Recognition of the LET-99 DEP domain by a nanobody

The site on the DEP domain of Caenorhabditis elegans LET-99 posed a problem of mixed chemistry. Its helices presented phenylalanines and methionines among charged side chains, so a binder had to cover a nonpolar surface while accommodating the charges around it. All structures and binding outcomes described here were computed, and none was measured.

Target sequence: FRSNLSLKTNRRGLATAENSFSGKEAVDFLMIEMPRIIPNNVPERDKMQKFLEFMMDMNVISEAFPKKVKQRRPFSESRIYLFMK

Starting nanobody: QWQLVESGGGLVQAGGSLRLSCTASGFTISNLFFGWYRQTAGNEREWVAFISDDGYTIYADSVKGRFTISRDNAKNTVYLQMNSLKPEDTAVYYCATARILGGDPRNVEIYWGQGTPVTVSS

Modelled complex:
């Protein structure tokens, strides 16, 4: 999964995040990759979003530019993410 | 009361195979996503694989092509088939799921099993 995403430096205002990806890029990848894994099953975009939200819940990925309040937000394709280490 | 119990770990030679099981009690796995993690001494737990409630899978790069996560909802069990084992795969393996606390979807806890040790000798 990780090696198949095009990681890049993303910016938001003055903040930058190296080795990051957008939620949209991750969902787009899953939409392509999952039919190859489970033939004859057309993945729904909302289900792939739920998979990425689970990855957030399980601390595999996190928001690159979180809000000032440390409250976790739901997954969104419009946000930028990092793999956790 | 929720309980996850891993089994199937042990000592195996490099190149060998093991099948780990994770059996849930006190709840039904049917609508839950599950994962496997592993941990070596002095390190944080490392993600290995995830499976969705309807069978989609994602793997860490280090195990892709060698490990297969699967589920059997009738047995309330999640599996990890580990093939072509390497000494680097030596760890305690944990299954896990996300638990929503107090009905608040923003208040999530990772629920872990007790772990099953795997040792791969060269």
């Amino acid at each position: 999964f990780r090696s198949n995403l095009s990681l890049k430096t993303n910016r938001r205002g003055l903040a930058t995040a190296e080795n990051s990806f957008s939620g949209k890029e991750a969902v787009d990848f899953l939409m392509i990759e999952m039919p190859r894994i489970i033939p004859n099953n057309v993945p729904e975009r909302d289900k792939m979003q739920k998979f990425l939200e689970f990855m957030m819940d399980m601390n595999v990925i996190s928001e690159a530019f979180p809000k000032k309040v440390k409250q976790r937000r739901p997954f969104s394709e419009s946000r930028i993410y990092l793999f956790m280490k | 009361q929720w309980q996850l119990v891993e089994s199937g770990g042990g000592l195996v030679q490099a190149g060998g195979s093991l099948r780990l099981s994770c059996t849930a009690s006190g709840f039904t796995i049917s609508n839950l996503f599950f994962g496997w993690y592993r941990q070596t001494a002095g390190n944080e737990r490392e993600w290995v694989a995830f499976i969705s409630d309807d069978g989609y899978t994602i793997y860490a790069d280090s195990v892709k092509g060698r490990f297969t996560i699967s589920r059997d909802n009738a047995k309330n069990t999640v599996y990890l088939q580990m093939n072509s084992l390497k000494p680097e795969d030596t760890a305690v393996y944990y299954c896990a799921t996300a638990r929503i606390l107090g009905g608040d979807p923003r208040n999530v806890e990772i629920y872990w099993g007790q772990g099953t040790p795997v040792t791969v000798s060269s």

Residues are numbered sequentially along each chain, without an antibody scheme. At the start, binder F33 in CDR1 and F50, Y56 and I58 in CDR2 surrounded target F51, while the binder's framework residues Y37 and W47 met target M58 and M55, respectively. Each trial made substitutions in the binder, starting from the best design so far.

Trial 1. Y56D and T57A in CDR2 were combined with N107G in CDR3. Y56 had lain against target M34, I38, P43, M48 and F51 and hydrogen-bonded to N41, whereas the other two made little or no contact. The design ranked about the same and was not kept. Binder D56 retained target M34 and F51 and formed salt bridges with R36 and K47, which may have offset the lost ring.

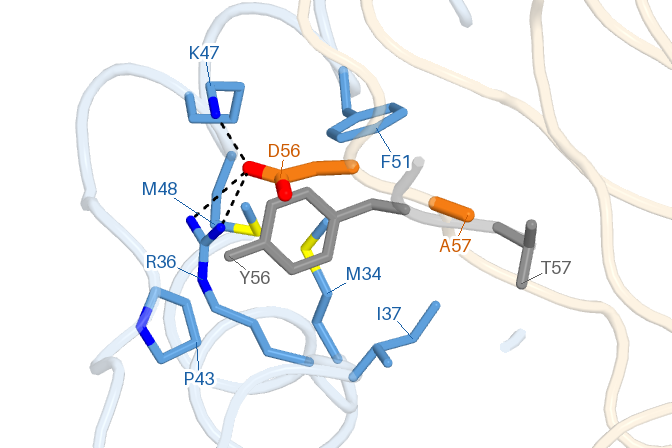
Y56D and T57A near target M34, R36, K47 and F51, with old side chains gray, new ones orange and target residues blue. Only one of the repeated predictions is pictured each time, with dashes for its possible hydrogen bonds; the description keeps to bonds found in a majority of the models.

Trial 2. F33Y, F50V and Y56K changed three rings around target F51. Binder F50 had also covered target F54, M55, M58 and V60. The design ranked far worse and gave no reliable pose. Removing two rings probably left the nonpolar patch poorly covered, although no single substitution could be blamed.

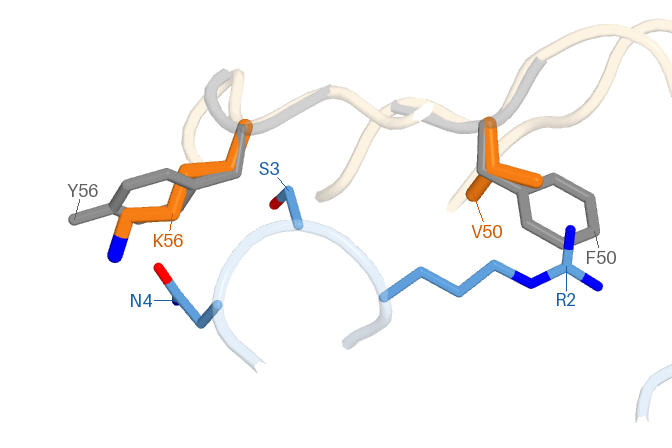
Y56K and F50V with target R2, S3 and N4, the old binder laid onto the new pose.

Trial 3. F33D was joined by T57A and R106S. F33 had rested on target K50, F51 and F54, binder T57 had grazed the surface, and binder R106 had brushed target Q71 and R72. The set was predicted to weaken binding. The modelled pose was too uncertain for contacts to explain why.

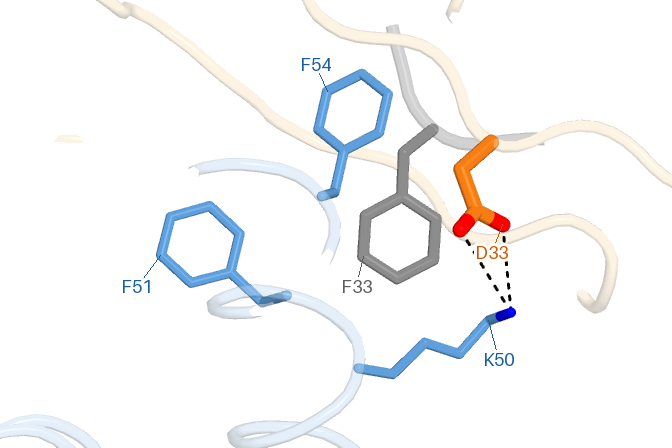
F33D with target K50, F51 and F54.

Trial 4. R106L alone replaced the CDR3 arginine that skimmed target Q71 and R72. It ranked worse, leaving the starting design in place. The leucine settled against target R73 and P74, so added contact with this loop was not in itself a benefit. The contacts offered no clear cause.

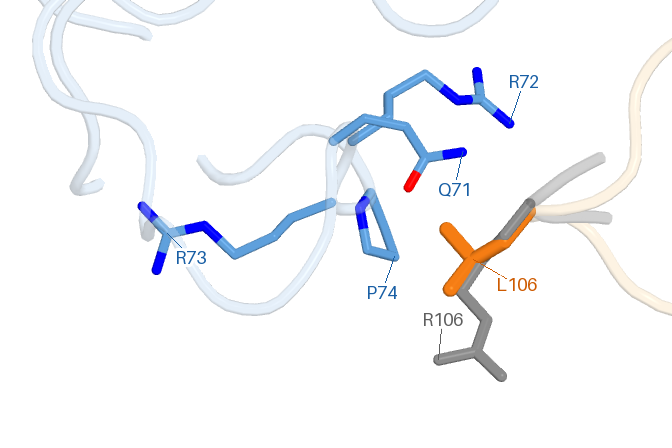
R106L beside target Q71, R72, R73 and P74.

Trial 5. F33D was combined with A98R and I110V in CDR3. F33 and A98 had both touched target F54, and binder I110 had touched target M58. This design ranked better and became the best design so far. In a shifted pose, binder D33 and D53 formed salt bridges with target K50, while binder R98 lay on target F54 and paired with D57. Binder V110 stayed on target M58. Arginine plausibly suited this boundary, offering a hydrocarbon stem to the ring and a charged tip to the acid, but its contribution was not isolated.

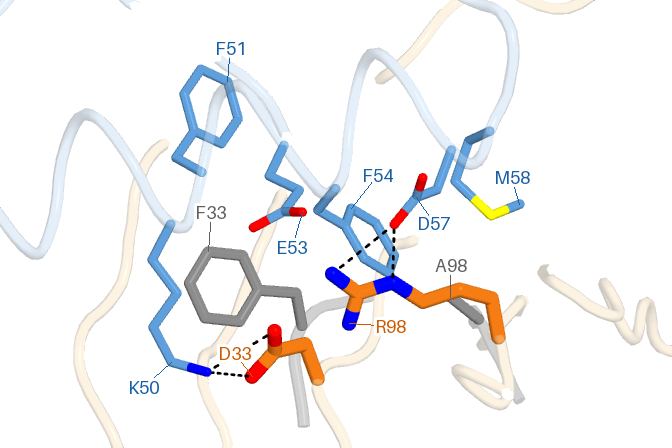
A98R and F33D with target K50, F54 and D57.

Trial 6. Y56D, G102L and R106S came next. In the shifted pose, Y56 had contacted target K47, M48 and the V42 backbone. Binder R106 had paired with target E53 and the R72 backbone, and binder G102 had no steady partner. Predicted binding was essentially unchanged, and the substitutions were dropped. Binder D56 met target I38 and K47, binder S106 met target K70, and the leucine stayed free. Gains and losses apparently balanced.

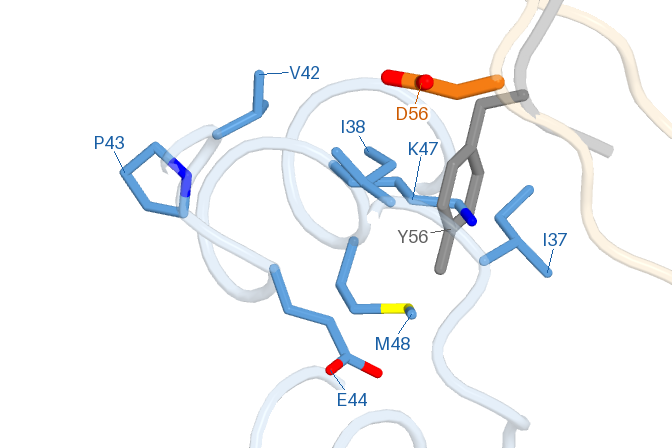
Y56D among target I38, V42, K47 and M48.

Trial 7. D33Y, F34M and I58L altered CDR1 and CDR2. D33 had paired with target K50, binder F34 had grazed target F54, and binder I58 had rested on target M34 and F51. The design probably ranked worse and was set aside. Binder Y33 lay against target K50 and F54, while the leucine kept the isoleucine's partners. Target K50 lost its salt bridges to binder positions 33 and 53, perhaps with too little new packing in return.

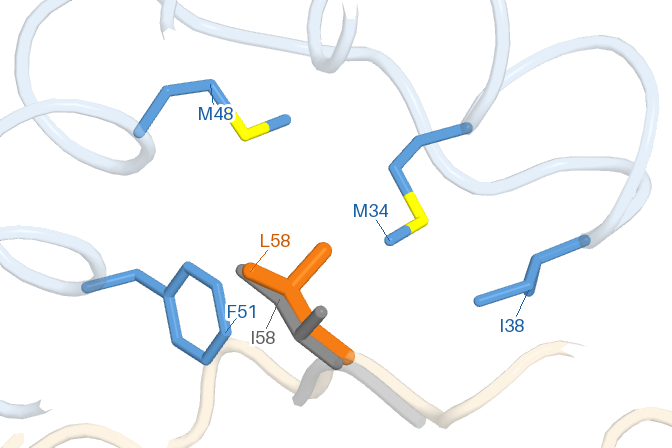
I58L near target M34, I38, M48 and F51.

Trial 8. D33Y and I58L were tried with D54E, which lengthened an acid paired with target K47. The combination was predicted to strengthen binding and was carried forward. The pose shifted, placing binder Y33 on target F51 and F54, and binder L58 among target F1, L30, F51 and M55. Binder E54 kept the salt bridge, and binder Y37 regained a hydrogen bond to the target M58 backbone. The longer acid may have allowed this seating, although the absence of F34M also distinguished this trial from trial 7.

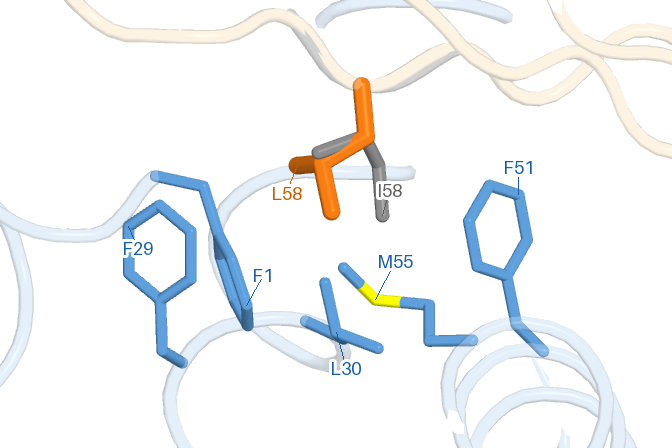
I58L with target F1, L30, F51 and M55, the old binder laid onto the new pose.

Trial 9. Y33A, T97L and R106Y replaced the ring on target F51 and F54 and two CDR3 residues lying loosely near target M58 and R72, respectively. The result ranked far worse. Binder A33 reached only target F54, binder Y106 met target R72 and P74, and binder W47 lost target F1 and M55. Thinner coverage of the nonpolar patch was a likely cause, though the other substitutions may have shared responsibility with Y33A.

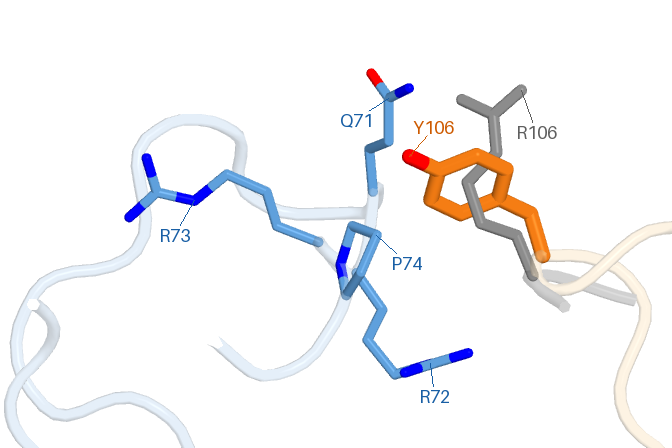
R106Y beside target Q71, R72, R73 and P74.

Trial 10. R106G removed a side chain that made only glancing contact with target Q71 and R72. It ranked better, giving a new best design so far. Glycine itself touched little, but the neighbouring binder P105 now lay against target R72, R73 and P74. Glycine's small size or backbone freedom probably let the proline approach.

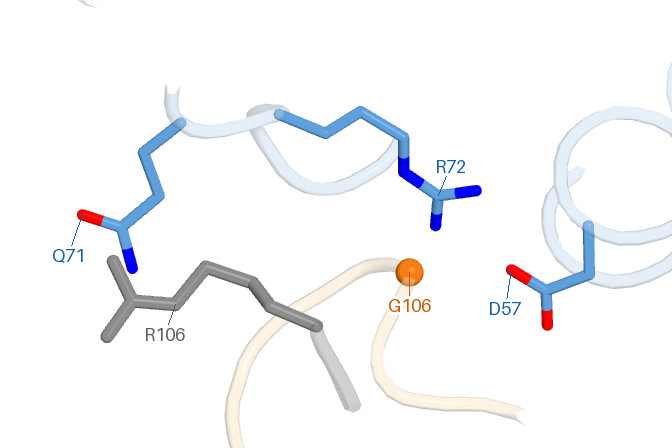
R106G near target D57, Q71 and R72.

Trial 11. Y33F, E54D and R98A restored three starting residues. Y33 had covered target F51 and F54, binder E54 had paired with target K47, and binder R98 had engaged target F54, D57 and M58. The reversions were predicted to weaken binding greatly, and no dependable pose emerged. Losing arginine was the largest chemical change and a plausible cause, but it was not tested alone.

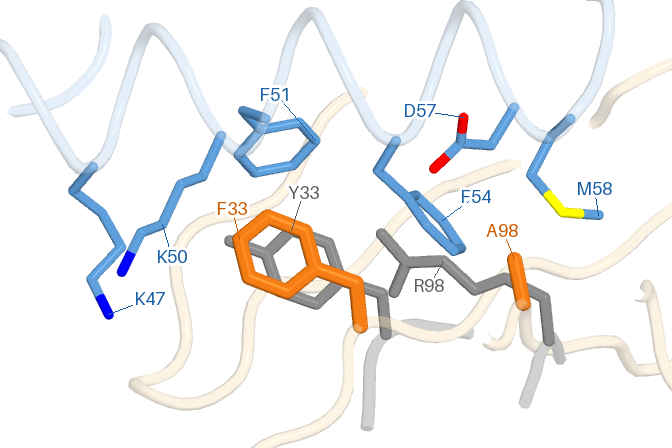
Y33F and R98A with target F51, F54, D57 and M58.

Trial 12. Y33D and E54D changed the same partners of target F51, F54 and K47, while G106T added a side chain near target R72. The design ranked worse. In a shifted pose, binder D33 and D54 paired with target K50 and K47, and binder T106 hydrogen-bonded to the target R72 backbone. These polar contacts apparently did not repay the losses, which included binder Y37's hold on target M58.

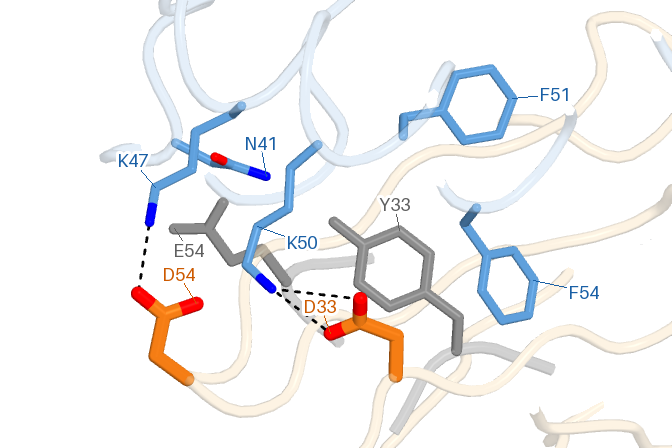
Y33D and E54D with target K47, K50, F51 and F54.

Trial 13. G106T alone replaced the glycine lying lightly against target D57 and R72. It was predicted to weaken binding. Threonine touched target P74, but binder P105 lost its packing on target R72, R73 and P74. This supported the inference that glycine helped by accommodating its neighbour.

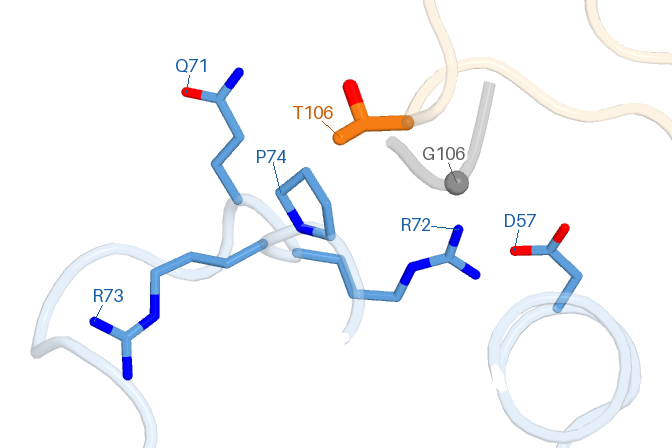
G106T near target D57, R72, R73 and P74.

Trial 14. F50Y, Y59W and D104R were made together. F50 had spanned target F51, F54, M55, M58 and V60, binder Y59 had shared a backbone hydrogen bond with target F1, and binder D104 had brushed target Q71. The design ranked far worse. Binder W59 kept the backbone bond, and the arginine found no steady partner. Binder Y50 lost target M58, binder Y37 lost its hydrogen bond there, and binder W47 lost target F1 and M55. A hydroxyl may have been poorly tolerated in this nonpolar centre, though its effect was not separated from the others.

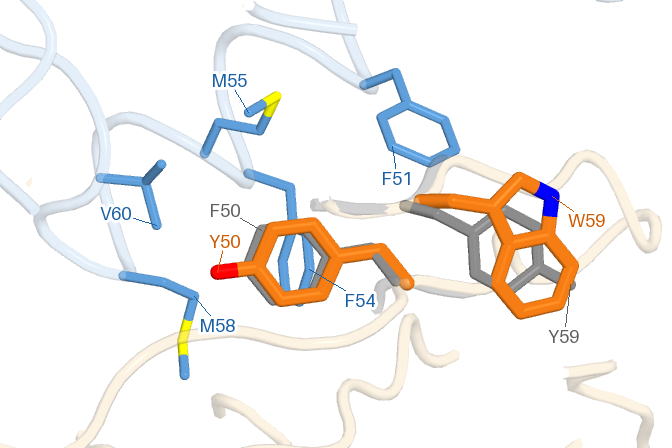
F50Y and Y59W with target F51, F54, M55, M58 and V60.

The best design overall came from trial 10 and ranked far better than the start. It carried F33Y, D54E, I58L, A98R, R106G and I110V.

Final nanobody: QWQLVESGGGLVQAGGSLRLSCTASGFTISNLYFGWYRQTAGNEREWVAFISDEGYTLYADSVKGRFTISRDNAKNTVYLQMNSLKPEDTAVYYCATRRILGGDPGNVEVYWGQGTPVTVSS

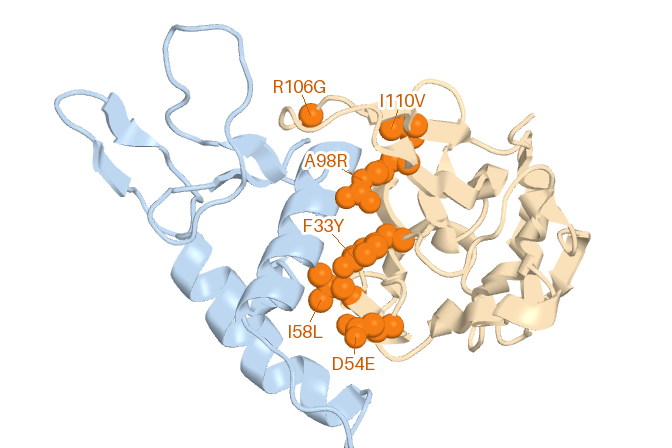
The final complex, with the target pale blue, the binder pale orange and side chains that differ from the start as orange spheres.

The predictions favored a binder that covered target F51, F54, M55 and M58 with aromatic and aliphatic side chains, supplied by binder Y33, W47, F50, L58 and V110. Around that centre they favored complementary charges, with binder E54 facing target K47 and binder R98 facing target D57, although these substitutions were only assessed in groups. Hydrogen bonds from binder Y37, Y59 and D61 to the target backbone completed the modelled interface, while binder position 56 appeared to accept either tyrosine or aspartate. The clearest single preference was for glycine at binder position 106, with P105 resting on the target loop. The predictions disfavored leucine or threonine at 106, as well as combinations that replaced binder F50, reduced Y33 to alanine or removed R98.